User: What is the target?

Expert: It is a cyclin-like domain-containing protein from Rhabditida nematodes, possibly just one domain of it. The site is mostly helical, with a hydrophobic patch flanked by charged side chains.

User: Here is the target: MAWIEKQKSFHRRFQNLRFFGCSLIQEGAVLLKLPQVAAATGQILFQRFYYLKSFLKFRYEHTVMACLLLASKIEEEPRRTRDVYNVFYRLEQLHKLRESGRPVNE

And the starting 65-residue minibinder: MSEKQEKELDRKLNEQAELIKLFLKLEASDDPEDKKKAEETFKKIEKSMIELHKGGFFSGYDKLR

Here is the predicted structure of the unmutated complex.
Amino acid sequence: MAWIEKQKSFHRRFQNLRFFGCSLIQEGAVLLKLPQVAAATGQILFQRFYYLKSFLKFRYEHTVMACLLLASKIEEEPRRTRDVYNVFYRLEQLHKLRESGRPVNE
Amino acid sequence: MSEKQEKELDRKLNEQAELIKLFLKLEASDDPEDKKKAEETFKKIEKSMIELHKGGFFSGYDKLR
């Protein structure tokens, strides 16, 4: 929905997207029960790719998911693409809760 | 995402992961020639990541939203 896309755009305003993406990778790794080395690898990859301006035009969620999937394969703890999609969908709901300070009724 | 698309993405990510492992090994080397190869390998990684993003493999996530 267009409203949700506007909420995501607010998170980009302060060049905090590099930090936010790395935070998502760490939170996603925890929910996927990946070891900390995989989270760190994914964060390094995301920073290197996102530093390249060619990636700013892509949706950051896609790059975050790609980096975590890659990190899981590099660290030999692979996760299914579907499980990663579901984790990041849940993380977006949690971040909406943190912004509002209100419980999610769904 | 279809099972066929999921398998294709997984195959591409496996190939990408191998390139990244090579890059990390080369970058850790003290040999200047390996550092040059690391730079070339990273350019391949970047190009493949761009093509992967253009390929629409993550559109299934967009549909969940």

How are swaps in the binder judged?

Expert: All structures and binding changes here are computed predictions, with nothing measured in a lab. Each round is compared with the best design so far, initially the starting one.

User: If we introduce I50F/F58Y, should we expect improvement?

Expert: No, expect a large decline. Binder I50, in helix 2, packs against target F55 and F58, while the binder's own F58, in a loop, touches target H62, M65, A66 and Y85. Larger side chains may crowd these spots, but the variant has no reliable pose to confirm it.

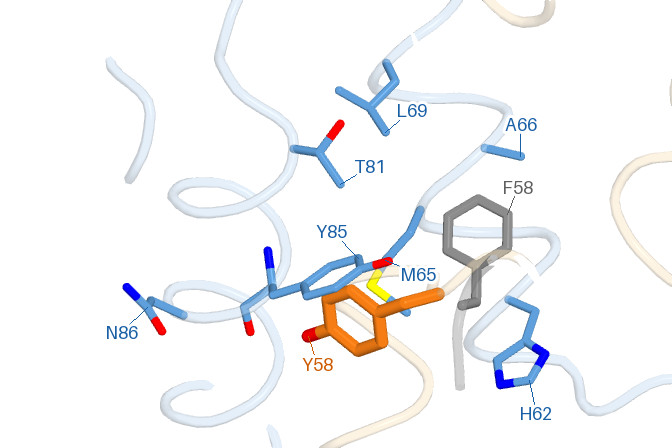
F58Y laid onto the earlier pose near target H62, M65 and Y85, with the old side chain gray, the new one orange and target residues blue. In every panel, a dashed line is a polar contact in that particular model; the text counts only contacts that most of the models share.

User: Imagine a version differing only by Q16Y/E46P. How would its affinity compare?

Expert: Predicted affinity is much lower. Binder Y16 only grazes target L70, where glutamine packed. Binder P46 still meets target L52, but proline probably distorts helix 2: binder F42 and I45 lose target F49, and binder E27 loses its salt bridge to target R48.

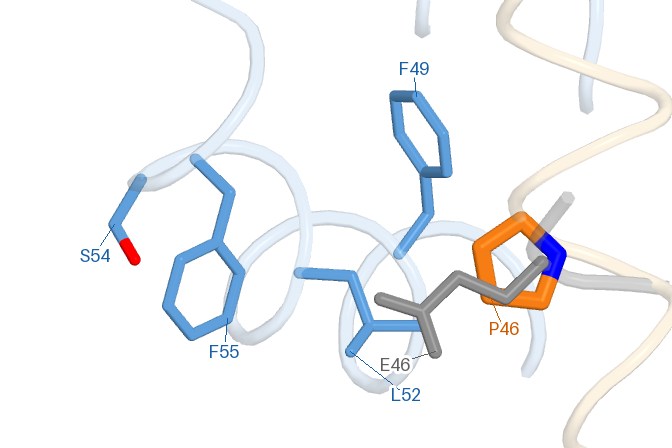
E46P beside target F49 and L52.

User: Does L13G/Y61Q disrupt association?

Expert: Yes, severely, in the prediction, and no dependable pose emerges. Binder L13, in helix 1, covers target L69, L70 and K73. Binder Y61, in helix 3, lies against target M65, Y85, F88 and Y89. Both swaps remove nonpolar surface, a likely cause.

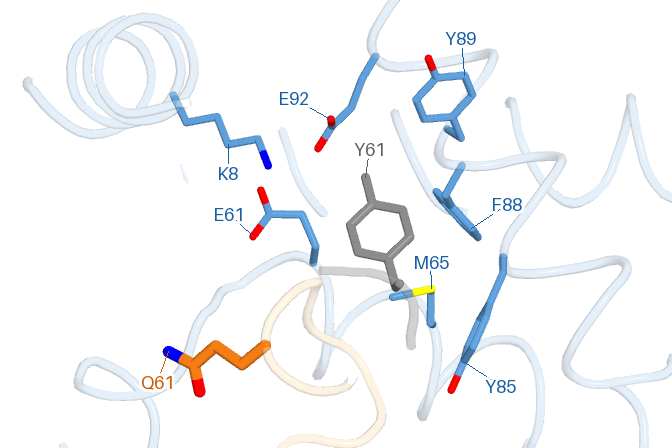
Y61Q laid onto the earlier pose near target M65, Y85, F88 and Y89.

User: How should E6K/A17L/K21E/L64W rank?

Expert: Far below the best design so far, as modelled, with its placement uncertain. Binder E6 pairs with target R82, so lysine could turn attraction into repulsion. Binder K21 and L64 also touch the target and A17 skims it, so blame cannot be assigned.

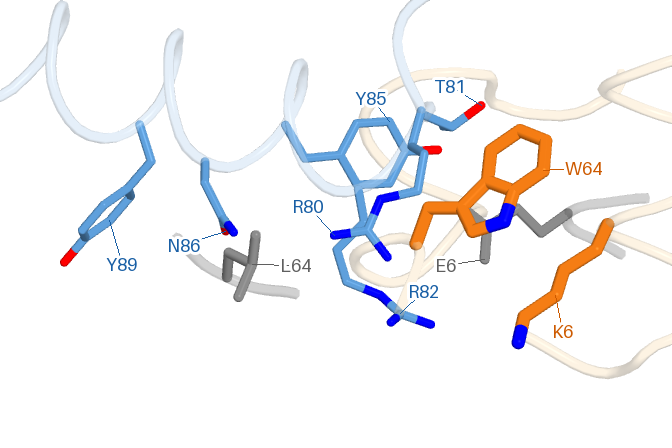
L64W and E6K laid onto the earlier pose near target R82, Y85 and Y89.

User: Is E46P/F58L likely to strengthen binding?

Expert: No, it probably weakens it greatly. Binder L58 keeps only target H62 of the ring's four partners. Binder P46 moves from target L52 to F49, and the losses seen with the earlier proline recur, again suggesting a disturbed helix.

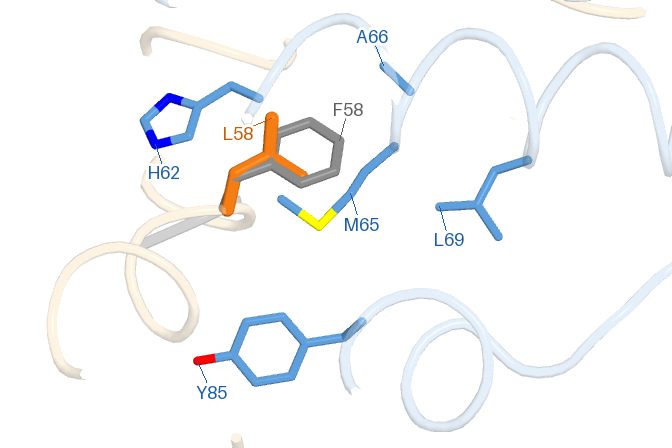
F58L near target H62, M65, A66 and Y85.

User: In what direction would F42Y/H53Q move binding?

Expert: Downward, by prediction, and the pose shifts. Binder Y42, in helix 2, keeps target L52 but loses F49. Binder Q53, further along, still hydrogen-bonds to target T63 but gives up histidine's packing on target F55, H62 and T63. The flat ring may matter beyond its hydrogen bond.

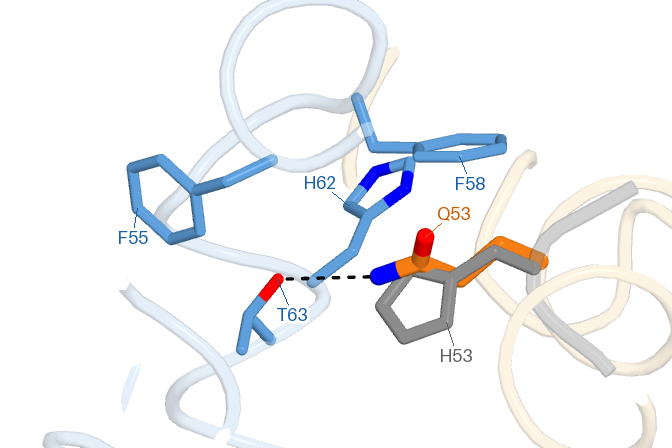
H53Q among target F55, F58, H62 and T63.

User: Should we expect Q16F/F58Q to improve the binder?

Expert: No, expect a steep decline. The binder adopts a different pose, with its F16 on target H62, T63 and A66, which its F58 partly covered before. Binder Q58 hardly reaches target H62, plausibly a poor substitute for an aromatic ring.

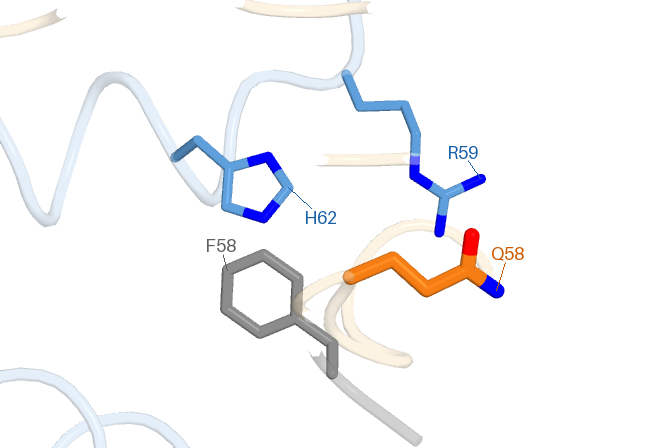
F58Q near target R59 and H62, with the old binder laid onto the new pose.

User: How would affinity compare with D10A/L13Q/E46R/F57Y?

Expert: It is predicted to be far lower. Binder positions 10, 13 and 57 lose steady contact, including the salt bridge from binder D10 to target K73. Binder R46 trades target L52 for S54 and H62, while binder N14 and K21 let go too, suggesting that helix 1 loses its hold.

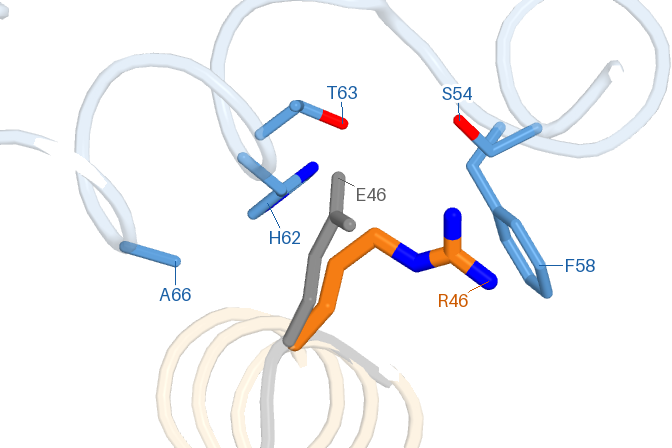
E46R near target S54 and H62, with the old binder laid onto the new pose.

User: Does I20W/L52I disrupt association?

Expert: No, it is predicted to promote association, and this becomes the best design so far. Binder W20, in helix 1, keeps isoleucine's contacts with target L45, L70 and I74 and adds R48 and F49. The broad indole probably fills this patch better, although a few helix 2 contacts are lost. Binder position 52 has no steady contact before or after, so tryptophan is the likelier contributor. Both swaps carry forward.

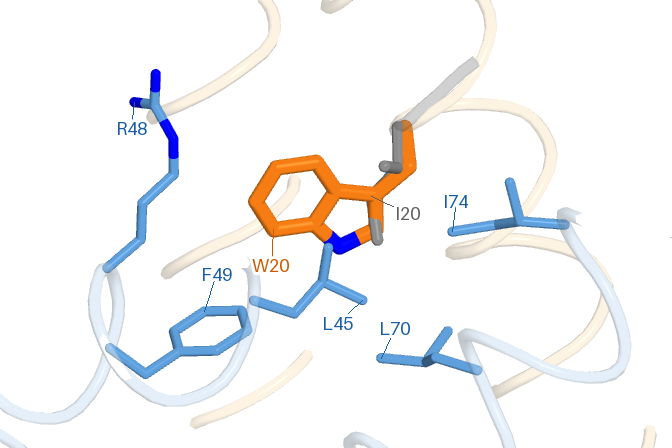
I20W against target L45, R48, F49, L70 and I74.

User: Where does L9Y/K21E rank against that design?

Expert: Below it, in the prediction. Binder Y9 gains packing on target L69 and T81. However, binder K21 now packs on target I74 and pairs with E76, and glutamate gives up both. Putting an acid near an acid may outweigh the gain.

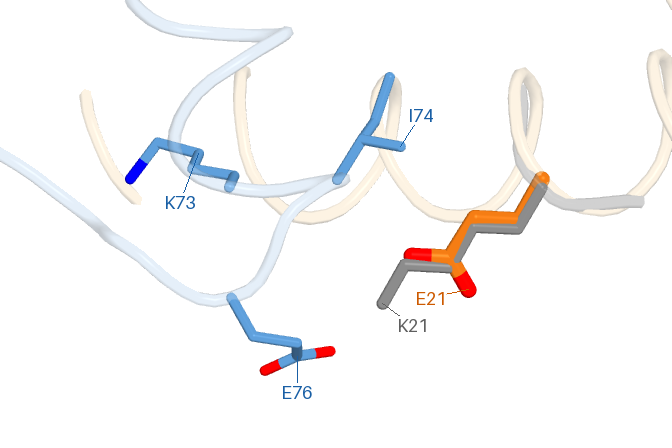
K21E near target K73, I74 and E76.

User: Is M1V/E6S/E27D/F58Y likely to strengthen binding?

Expert: No, it probably weakens it. Binder V1 loses target T81, and binder S6 loses the salt bridge to target R82, a plausible cost. Binder D27 still pairs with target R48, while binder Y58 exchanges target A66 for Y85.

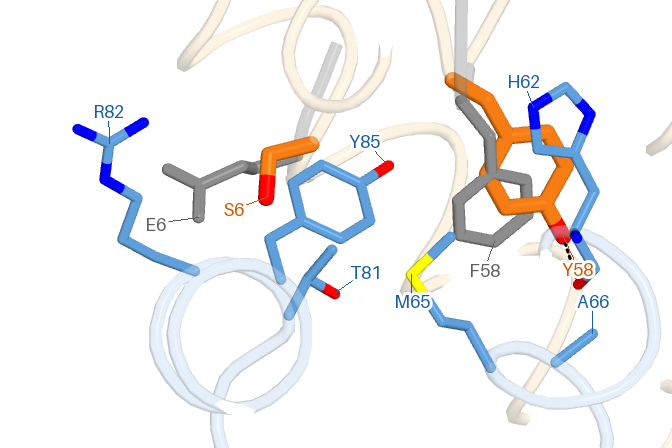
F58Y and E6S near target H62, M65, R82 and Y85.

User: Which way would K21A/I45M/F58M/R65K move binding?

Expert: Sharply downward, as computed, leaving no trustworthy pose. The swaps remove binder K21's charge and binder F58's ring, and alter binder I45, which rests on target F49. Binder R65 makes only glancing contact, so it seems a less likely cause.

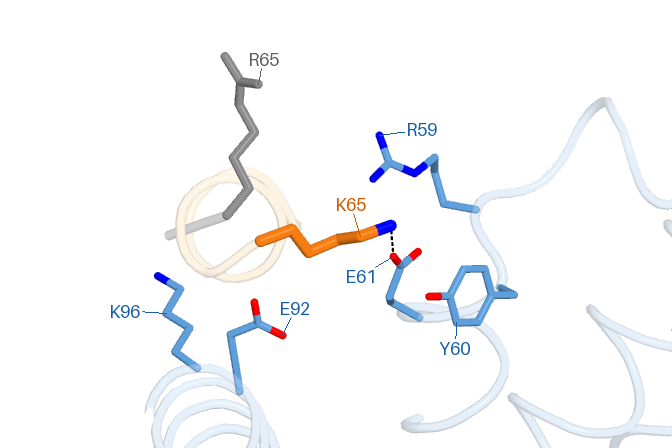
R65K near target E61, E92 and K96.

User: Should we expect improvement from L13W/W20Q/H53Y/R65Q?

Expert: No, expect a large drop. Binder Q20 loses target R48, F49 and L70, consistent with tryptophan being valuable there. Binder W13 and Y53 keep their predecessors' contacts and add others, and binder Q65 hydrogen-bonds to target E92. Extra contacts evidently need not mean a better fit.

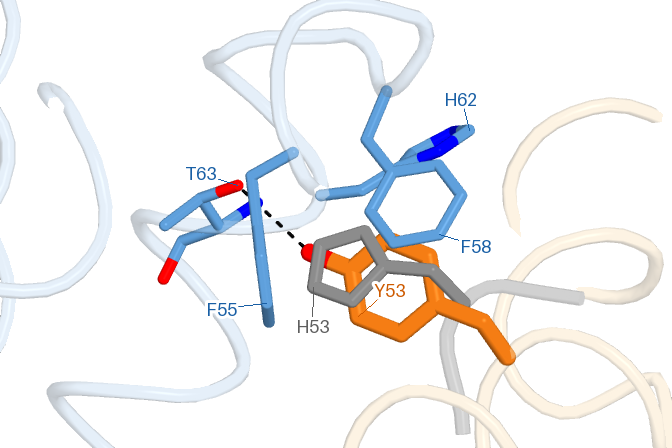
H53Y among target F55, F58, H62 and T63.

User: How would a version with L13H/H53N compare in affinity?

Expert: Much lower affinity is predicted. Binder H13 touches the same target residues as leucine but is more polar. Binder N53 loses target F55 and the hydrogen bonds to target T63, perhaps because it is too short.

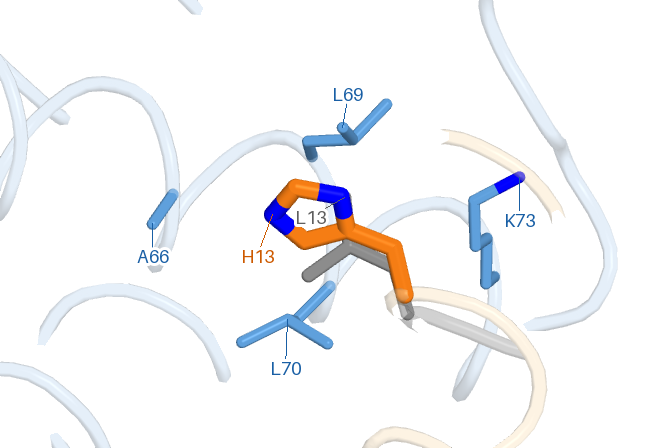
L13H beside target L69, L70 and K73.

User: Does L13K/I50T disrupt association?

Expert: Yes, heavily, in the prediction, with no settled pose. Binder K13 would put a positive charge by target L69, L70 and K73, and binder T50 offers target F55 less hydrocarbon than isoleucine. Either could contribute.

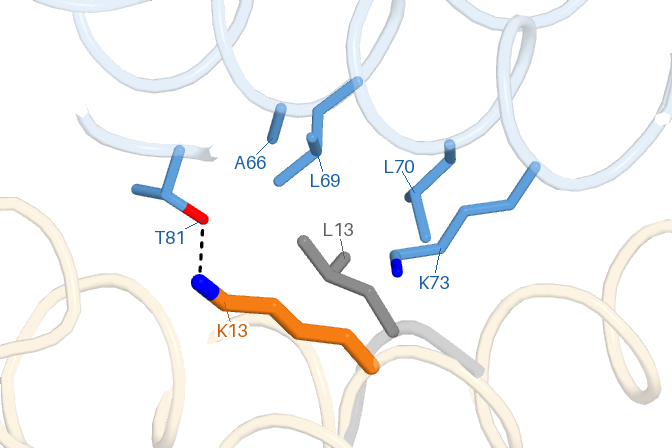
L13K near target L69, L70 and K73.

User: How should E46Y/L64K rank?

Expert: About level, as modelled, so neither swap is kept. Binder Y46 adds target S54 and F55 to its contact with L52, while binder K64 keeps target Y89 but loses Y85. The effects may cancel, or both positions may be tolerant.

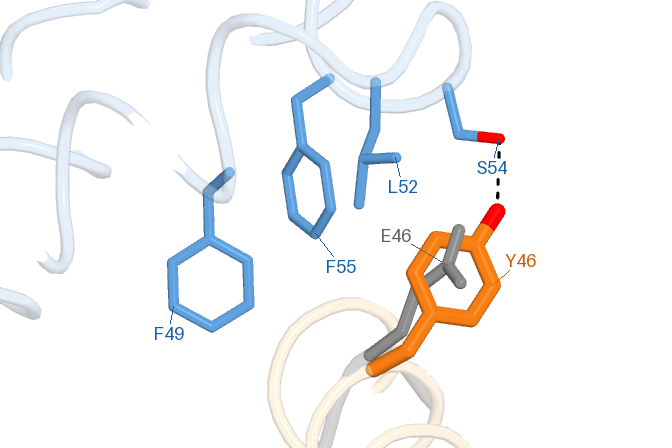
E46Y beside target L52, S54 and F55.

User: Is L9F/N14D/F42W/E46K likely to strengthen binding?

Expert: Yes, likely, and all four swaps are kept. Binder F9 packs on target L69 and T81, where leucine only brushed T81. Binder D14 turns a hydrogen bond with target K73 into a salt bridge. Binder W42 extends from target L52 onto R48 and F49, while binder K46 stays on L52. Broader packing and charge pairing plausibly help, though no single swap can be credited.

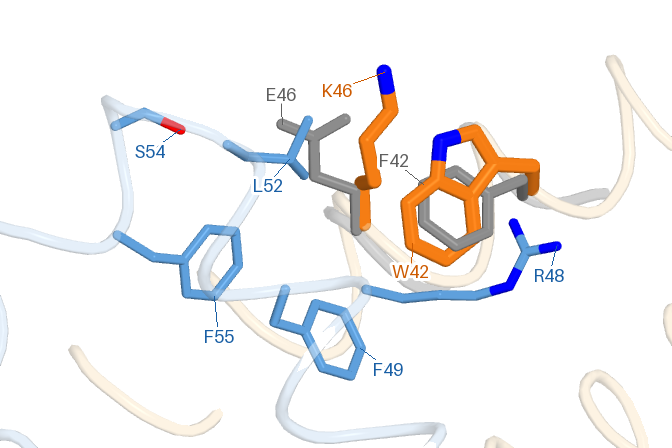
E46K and F42W near target R48, F49 and L52.

User: Which design is best overall?

Expert: The one carrying L9F/N14D/I20W/F42W/E46K/L52I, predicted to bind far better than the start, with a confidently modelled interface.

Its sequence is: MSEKQEKEFDRKLDEQAELWKLFLKLEASDDPEDKKKAEETWKKIKKSMIEIHKGGFFSGYDKLR

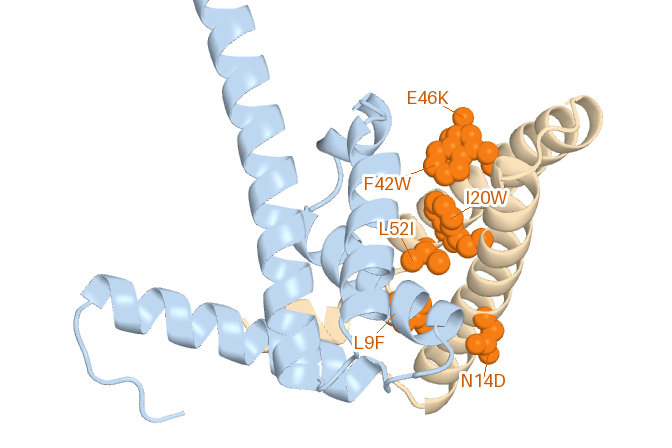
The final complex, with the target pale blue, the binder pale orange and side chains that differ from the start as orange spheres.

User: What does this target want from a binder?

Expert: The predictions favor large aromatics at binder positions 20 and 42, covering target R48 and F49, and phenylalanine at binder position 9, against target L69 and T81. They favor keeping binder L13, I50, H53, F58 and Y61, which span the site from target F55 to Y89. Every variant replacing one of these fares worse, though always alongside other swaps.

Around that core, they favor complementary charges: binder acids at 6 for target R82, at 10 and 14 for target K73, and at 27 for target R48, plus lysine at 21 for target E76. They disfavor proline in helix 2, reversing those charges, and small or polar replacements for the buried hydrophobic side chains.